A binder for this archaeal PadR-like transcriptional regulator faced a mixed chemical surface, where aromatic and branched side chains lay among charged residues and the backbone polar groups of strands and loops. Covering the greasy parts meant displacing water without leaving the polar groups short of partners.

Target sequence: MSQLPRELKKGLIELSILGILSRGRKYGLEIIKELDSLSNGFLKIKEGTLYPALHRMEARGLIESEWEIVESGIPRKYYKLTDEGIKKYEEGKKIWKVMVESMNNILGENDE

Starting antibody Fv: VH: EVKLQESGPSLVKPSQTLSLTCSVTGDSSKVKLLSWIRQFPGNRLEYMGFVYYTGSTKYNPSLKSRISITRDTSKNQYYLDLNSVTTEDTAVYYCANNGPDYWGQGTTVTVSS VL: DIELTQSPATLSVTPGNSVSISCRASQSVIQEDGAYYLFWYQQKSHESPRLLIKYGDELNSGIPSRFSGSGSGTDFTLSINSVETEDLAVYFCQQITPNTRTFGGGTKLEIK

Co-folded model of the target and the binder:
Amino acid sequence: MSQLPRELKKGLIELSILGILSRGRKYGLEIIKELDSLSNGFLKIKEGTLYPALHRMEARGLIESEWEIVESGIPRKYYKLTDEGIKKYEEGKKIWKVMVESMNNILGENDE
Amino acid sequence: EVKLQESGPSLVKPSQTLSLTCSVTGDSSKVKLLSWIRQFPGNRLEYMGFVYYTGSTKYNPSLKSRISITRDTSKNQYYLDLNSVTTEDTAVYYCANNGPDYWGQGTTVTVSS
Amino acid sequence: DIELTQSPATLSVTPGNSVSISCRASQSVIQEDGAYYLFWYQQKSHESPRLLIKYGDELNSGIPSRFSGSGSGTDFTLSINSVETEDLAVYFCQQITPNTRTFGGGTKLEIK
């Protein structure tokens, strides 16, 4: 993330969050850890980047949150995809496949 | 919905034990954590402690030697015992659900000789 | 542990005007999950407290949209836009950690 232009970073973060939440509800720290591990550090982000993105996505109806009180007495906020969020994810995934193929052709970066 | 109601004596003498009950009616399964909170004259609020639905408790360190929070799940009741009270324990006592989301109406307890 | 300082202690306002109430924590209230464990309550005379704002900025269900929360780290603000006469109350902030839960000293809002 620190190596990406700001414009590209913003688009990647939203789709990445949708992808992570497509497998089940997560709380913020889980999202940060999974972004880091699944991208091998490329999408390592901090709370200051994550939570504004989650707020915008919730305001747009793509995700919703719920609070659960754990045994320590600490409330923990979990996020999950809404029906609209699932649709946005599936559309985004299809567009991503086309974008990768198209950009590989344009940039001359064909592995196959 | 969940309803919380405090009950117990309104007057307790110094050095005695203050014992209060919180009765839960309605959908009691929504109570994951039950807290006791008190409000002193002059509006100051103090968090006293909680019991989690598994039975685990946590207490405010300032009260830990004097406080006990227990429950009876068959009656949907929660109990506060505060030992060795002084006039400084005069307050309105609340029970509250979860974060807290819902507060009882409160019960006024005066500690006086 | 974490001390919460509210200011001002008393605030007087004409209906229709806006006000802000400050809550400053002696330590950051952000947790590992990225949430701000800072809550705002309203207490009208002879009533129990009512939860207004969760987690620094999340409006509780059923609370009028003229109420809002903001802030981060150690500094938080409750804002009331276009104050109404029914907003006469004492307002409290609260923080939650695994070890302690503390309230601010309260701010009395007077209407005139």

Residues are numbered sequentially along each chain, without an antibody numbering scheme. All structures and outcomes here were computed, and none was measured.

## Round 1

The first round changed heavy tyrosine 52 to histidine, light glutamate 32 to aspartate and light proline 98 to glutamate. The starting design, serving as the current lead, had no reliable binding pose from which to assign contacts. The combination was predicted to be neutral and was not kept. Its pose was equally uncertain.

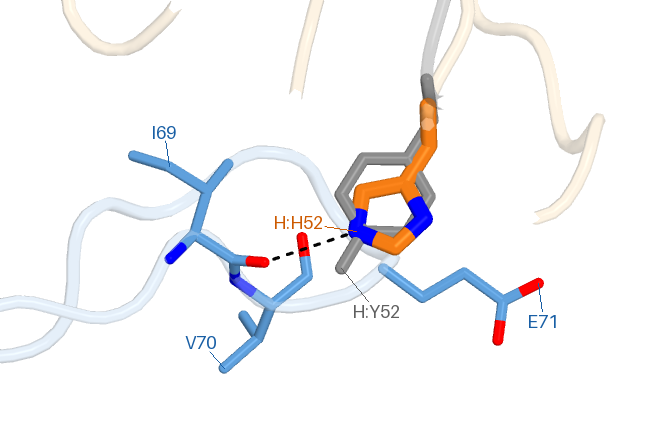
Heavy tyrosine 52 to histidine near target Ile69, Val70 and Glu71, with the old side chain gray, the new one orange and target residues blue. Dashes in these pictures mark polar contacts in a single prediction; the text counts only contacts that most of the models share.

## Round 2

Heavy leucine 33 to arginine, heavy phenylalanine 50 to leucine and light tyrosine 55 to arginine put positive charge into two loops. Predicted binding was weaker. Without a dependable pose, no structural cause could be given.

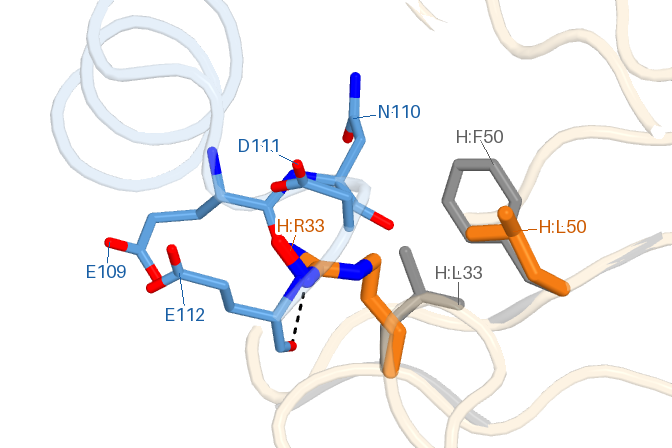
Heavy leucine 33 to arginine and phenylalanine 50 to leucine, with target Glu109 to Glu112 and the old binder overlaid on the new pose.

## Round 3

Three heavy substitutions followed: phenylalanine 50 to glycine, serine 56 to aspartate and glycine 99 to proline. They were predicted to be deleterious. Glycine loosens a backbone and proline restricts it, but the pose was too uncertain to show whether either mattered.

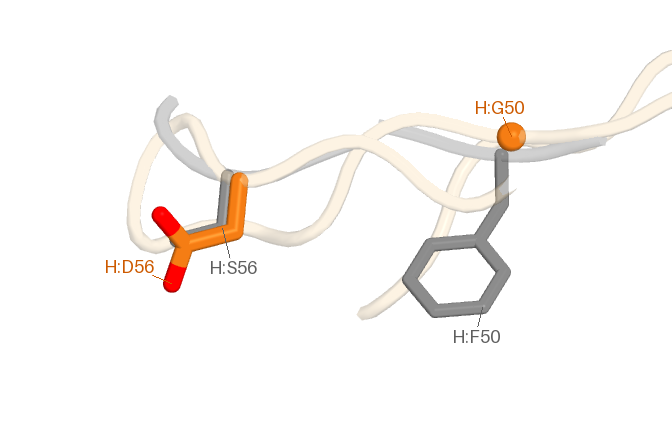
Heavy phenylalanine 50 to glycine and serine 56 to aspartate, with the old binder overlaid on the new pose and no target residue nearby.

## Round 4

Heavy phenylalanine 50 to leucine and light glutamate 32 to aspartate were joined by light tyrosine 55 to proline. With two aromatic rings gone, predicted binding weakened, and the pose stayed unresolved.

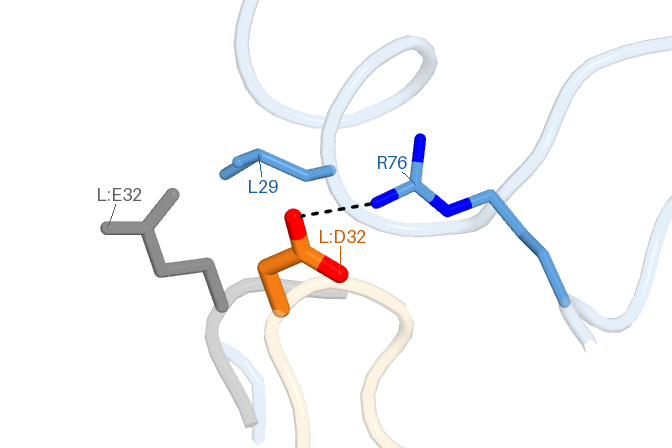
Light glutamate 32 to aspartate, with target Leu29 and Arg76.

## Round 5

Heavy leucine 33 to threonine and heavy asparagine 98 to serine placed small hydroxyl side chains in CDR-H1 and CDR-H3. The pair was predicted to be deleterious, again with no trustworthy contacts to explain why.

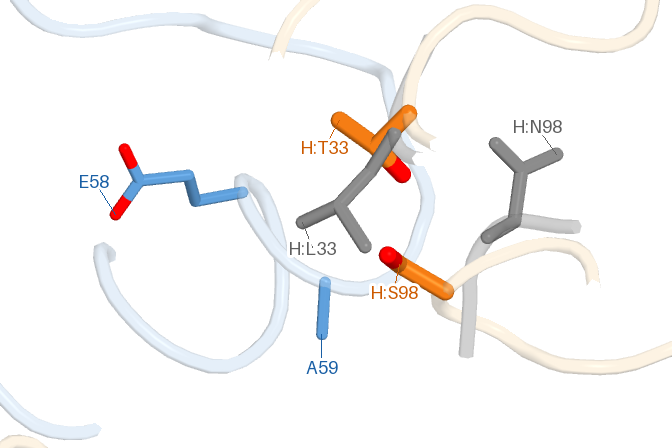
Heavy leucine 33 to threonine and asparagine 98 to serine, with target Glu58 and Ala59 and the old binder overlaid on the new pose.

## Round 6

Light tyrosine 55 to leucine and light arginine 101 to isoleucine made CDR-L2 and CDR-L3 more aliphatic. Predicted binding hardly changed, no convincing pose emerged, and the lead stood.

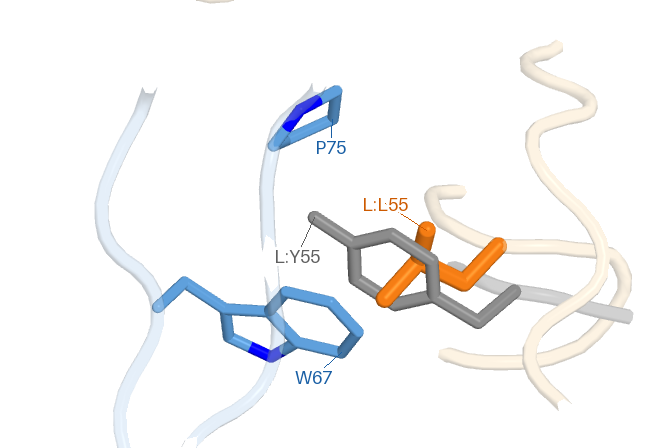
Light tyrosine 55 to leucine, with target Trp67 and Pro75.

## Round 7

Heavy tyrosine 52 to serine removed a ring from CDR-H2. This was predicted to be neutral, although a comparison between two uncertain poses said little about the ring's value.

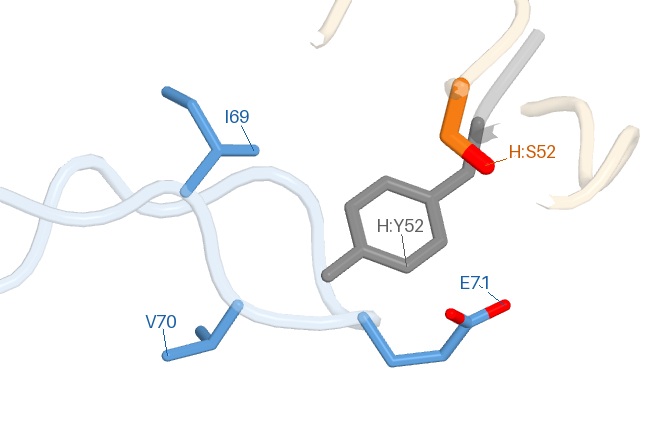
Heavy tyrosine 52 to serine, with target Ile69, Val70 and Glu71.

## Round 8

Heavy leucine 33 to phenylalanine and heavy tyrosine 52 to phenylalanine came with light threonine 97 to serine. Predicted binding was weaker, and the model was too unsettled to apportion blame.

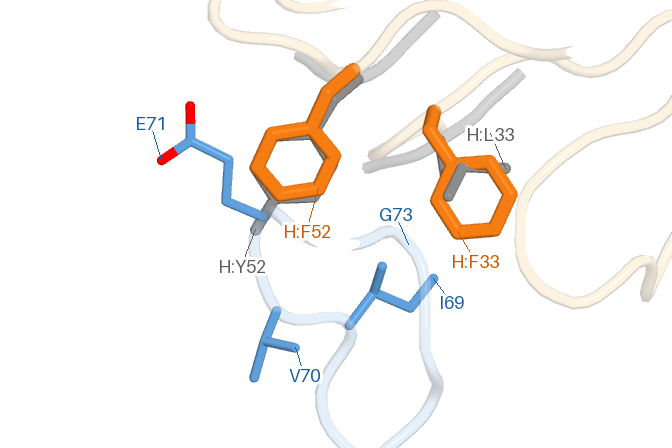
Heavy leucine 33 and tyrosine 52, each changed to phenylalanine, with target Ile69, Val70, Glu71 and Gly73.

## Round 9

Heavy tyrosine 52 to histidine was tested alone. The smaller, more polar ring was predicted to be neutral and left the pose in doubt. The starting design remained the current lead.

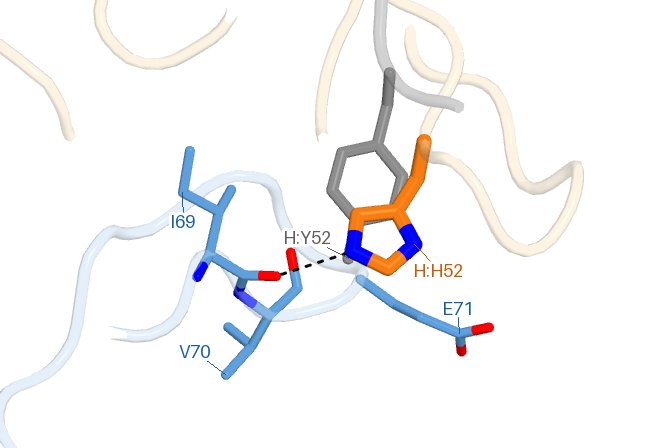
Heavy tyrosine 52 to histidine, with target Ile69, Val70 and Glu71.

## Round 10

Light glutamate 32 to aspartate, also alone, shortened a CDR-L1 acid that had no assignable contacts. The substitution was predicted to be beneficial and entered the current lead.

A credible pose now appeared. Light Asp32 formed a salt bridge with target Arg76, lay against target Leu29 and shared a backbone-to-backbone hydrogen bond with it. The shorter acid may have suited this arrangement, a benefit perhaps masked by its companion substitutions in rounds 1 and 4.

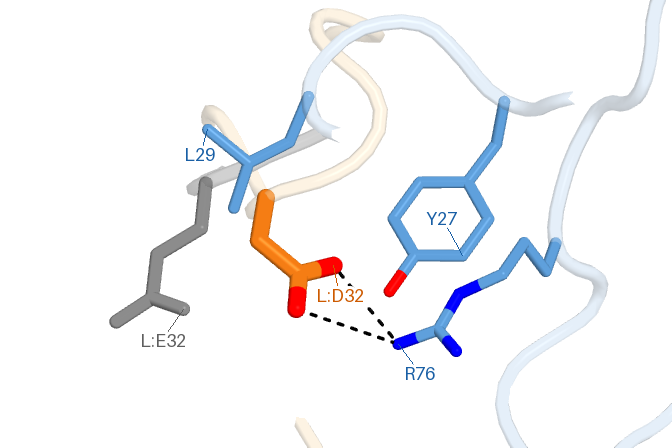
Light glutamate 32 to aspartate, with target Tyr27, Leu29 and Arg76.

## Round 11

Light tyrosine 37 to phenylalanine removed a hydroxyl from CDR-L1. The tyrosine had rested on target Ile74 and Pro75 and hydrogen-bonded to the backbone of Pro75 and Arg76. Predicted binding became much stronger, and the substitution was carried forward.

Light Phe37 lay against target Trp67 and Pro75, while light Asp33 gained a hydrogen bond to target His55. Heavy Leu33 lost contact with target Gly73, as did heavy Tyr52 and Asn98 with target Ile69. Removing the hydroxyl probably let the binder resettle with the ring on a nonpolar patch. A hydrogen bond must repay the cost of shedding water, so giving one up need not hurt.

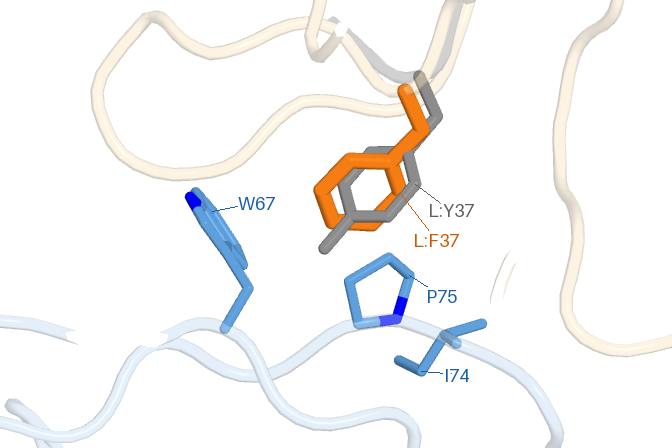
Light tyrosine 37 to phenylalanine, with target Trp67, Ile74 and Pro75 and the old binder overlaid on the new pose.

## Round 12

Light asparagine 99 to serine altered a CDR-L3 residue with no persistent target contact. It was predicted to be neutral and was dropped. Serine also stayed clear of the target, which probably explained the indifference.

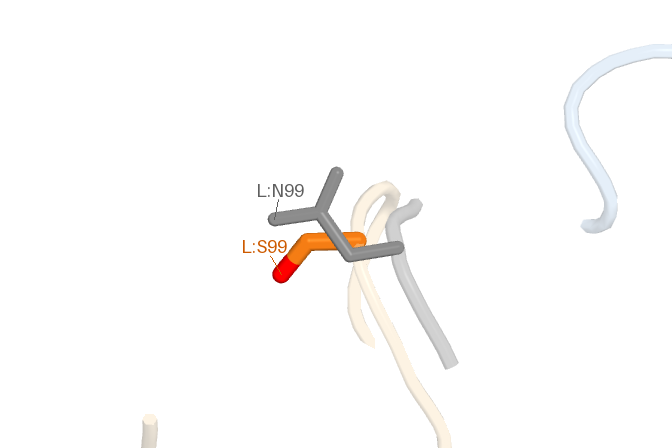
Light asparagine 99 to serine, with no target residue close enough to draw.

## Round 13

Heavy tyrosine 52 to asparagine was paired with light proline 98 to histidine. The tyrosine had hydrogen-bonded to the backbone of target Ile69 and covered Val70 and Glu71, while the proline touched target Ile74. The pair was predicted to be strongly deleterious.

Heavy Asn52 made only a backbone hydrogen bond to target Glu71. Light His98 still met target Ile74, but light Ile96 no longer did, and heavy Ser56 lost its hold on target Glu71. New contacts from heavy Lys32, Leu33 and Tyr53 evidently did not compensate. Losing either the aromatic ring or proline's rigidity could have been responsible in this pose.

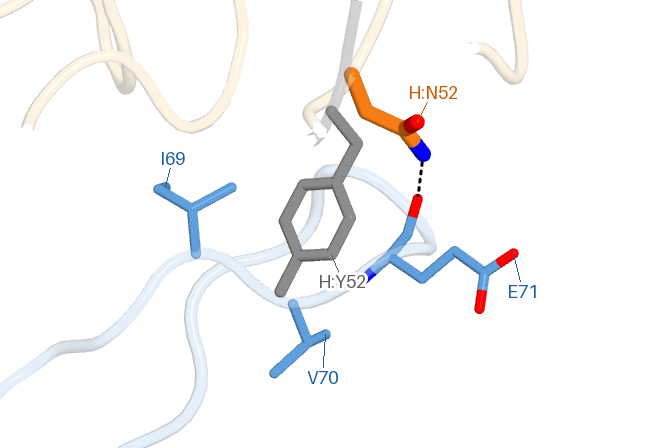
Heavy tyrosine 52 to asparagine, with target Ile69, Val70 and Glu71.

## Round 14

Heavy tyrosine 52 to histidine was revisited, now with the tyrosine lying along target Ile69 to Glu71. Predicted binding was essentially unchanged, so the lead stood. Histidine reproduced the tyrosine's contacts, though heavy Ser56 lost its hydrogen bond to target Glu71. Either polar ring apparently could do the job.

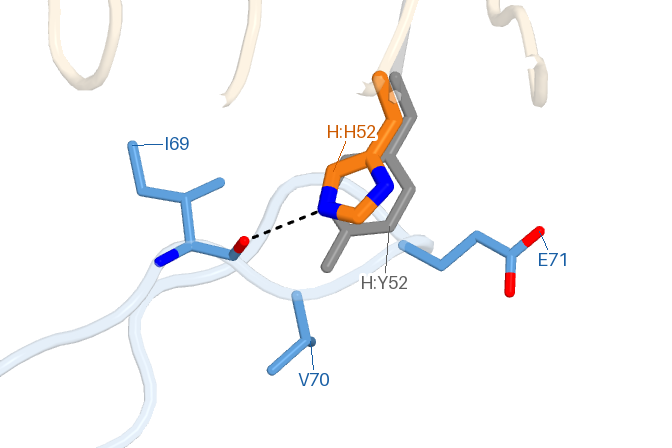
Heavy tyrosine 52 to histidine, with target Ile69, Val70 and Glu71.

## Round 15

Heavy glycine 99 to leucine accompanied light threonine 97 to serine. The old residues had only grazed target Ile69 and Ile74, respectively. Together the substitutions were predicted to be beneficial, and both joined the current lead.

Heavy Leu99 brushed target Ile69 and Pro75, and light Ser97 stayed marginal at Ile74. Elsewhere, heavy Leu33, Phe50 and Tyr52 gained contact with target Gly73, Ser72 and Ile69, respectively. The benefit was probably indirect, through better seating of the heavy loops, and could not be credited to either substitution alone.

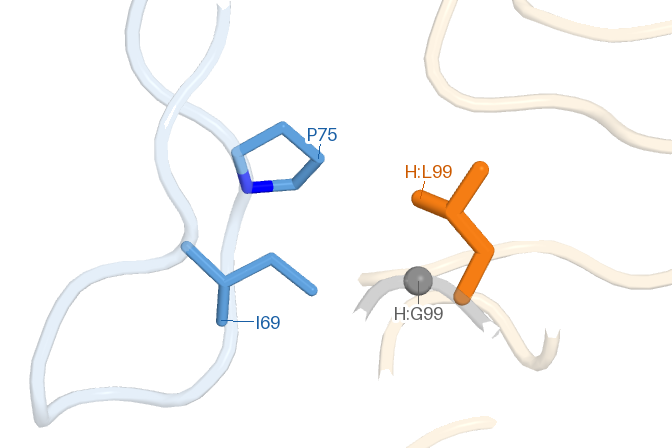
Heavy glycine 99 to leucine, with target Ile69 and Pro75.

## Round 16

Light aspartate 33 to serine replaced an acid that touched target Tyr51 and His55, hydrogen-bonded to His55 and Tyr79, and formed a salt bridge with Lys77. The substitution was predicted to be neutral and was not retained.

Serine kept only the Tyr51 contact and the Tyr79 bond, and light Phe37 lost a contact with target Ile74. The aspartate's network may have done little more than repay its desolvation.

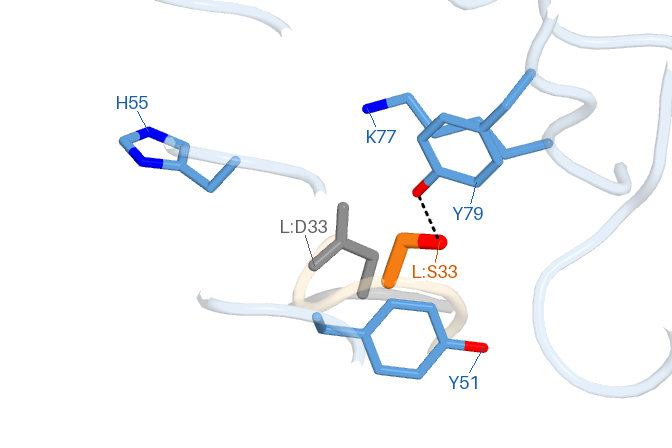
Light aspartate 33 to serine, with target Tyr51, His55, Lys77 and Tyr79.

## Round 17

Heavy tyrosine 52 to histidine was combined with light aspartate 32 to glutamate and light aspartate 33 to glycine. Heavy Tyr52 lay along target Ile69 to Glu71, and light Asp33 held its polar network. Light Asp32 by now touched target Trp67 and hydrogen-bonded to the Lys77 backbone. Predicted binding was stronger, and all three substitutions were kept.

Light Glu32 preserved those contacts and also reached target Arg76, forming a salt bridge. Light Gly33 merely skimmed target Tyr51. Heavy His52 kept the backbone bond to target Ile69 but no longer nestled against that residue, and heavy Ser56 lost its bond to target Glu71.

Since histidine alone had been neutral, the light pair was the likelier source of the gain, with glycine perhaps freeing the longer acid to reach. Reversing round 10 suggested that the preferred acid depended on pose and neighbors.

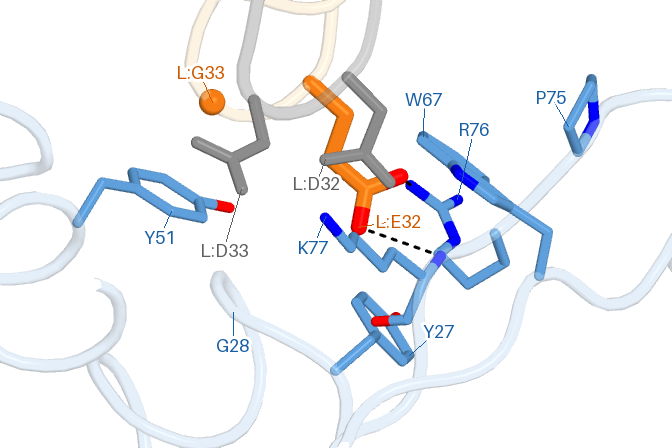
Light aspartate 32 to glutamate and aspartate 33 to glycine, with target residues including Tyr51, Trp67, Arg76 and Lys77.

## Round 18

Heavy leucine 33 to tryptophan enlarged a CDR-H1 residue that sat against target Ile69 and Gly73. This was predicted to be deleterious.

Tryptophan kept both contacts and hydrogen-bonded to the target Val70 backbone, while heavy Ser56 regained its bond to target Glu71. However, heavy Phe50 parted from target Ser72, and light Ile96 from target Ile74. The bulky indole may have displaced its neighbors. Smaller replacements had also fared poorly here, though only in combinations, so size might not have been the whole explanation.

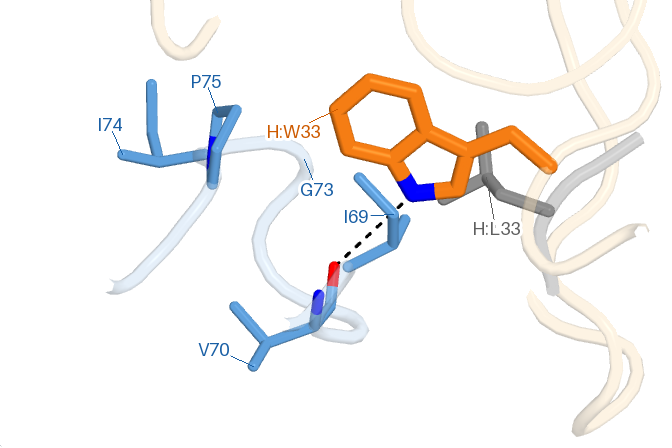
Heavy leucine 33 to tryptophan, with target Ile69, Val70, Gly73, Ile74 and Pro75.

## What the predictions favored

The round 17 design was the best overall, with a confidently modelled interface and far stronger predicted binding than the start. It differed at heavy His52 and Leu99 and at light Gly33, Phe37 and Ser97.

Final sequence: VH: EVKLQESGPSLVKPSQTLSLTCSVTGDSSKVKLLSWIRQFPGNRLEYMGFVHYTGSTKYNPSLKSRISITRDTSKNQYYLDLNSVTTEDTAVYYCANNLPDYWGQGTTVTVSS VL: DIELTQSPATLSVTPGNSVSISCRASQSVIQEGGAYFLFWYQQKSHESPRLLIKYGDELNSGIPSRFSGSGSGTDFTLSINSVETEDLAVYFCQQISPNTRTFGGGTKLEIK

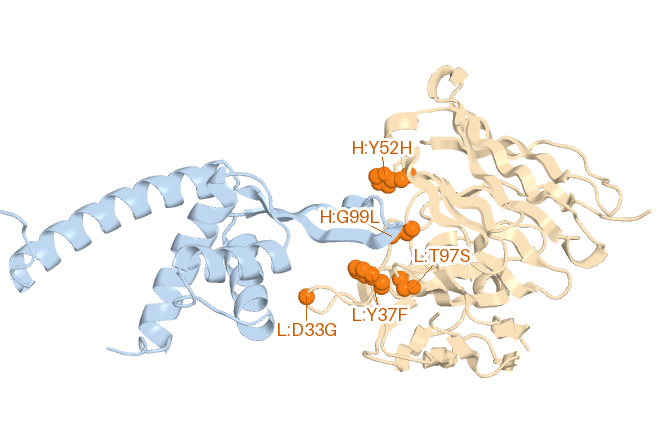
The final complex, with the target pale blue, the binder pale orange and side chains differing from the start as orange spheres.

The interface centered on the target's strands and turn from Trp67 to Lys77. The predictions most clearly favored a hydroxyl-free ring at light 37, covering target Trp67 and Pro75 alongside light Tyr55. They also favored an acid at light 32 able to reach target Arg76, beside a position 33 that needed no charge. Nonpolar light Ile96 and Pro98 covered target Ile74, and light Arg101 bonded to the target Gly73 backbone.

On the heavy side, the favored arrangement had leucine at 33 against target Ile69 and Gly73, Phe50 over the turn, and tyrosine or histidine at 52 bonding to the Ile69 backbone. Heavy Thr54 and Ser56 met target Glu71, and heavy Asn98 touched Ile69, though their individual contributions were untested.

The predictions argued against tyrosine at light 37, tryptophan at heavy 33, and heavy Asn52 combined with light His98. Extra hydrogen bonds were a poor guide when they came at the expense of neighboring packing.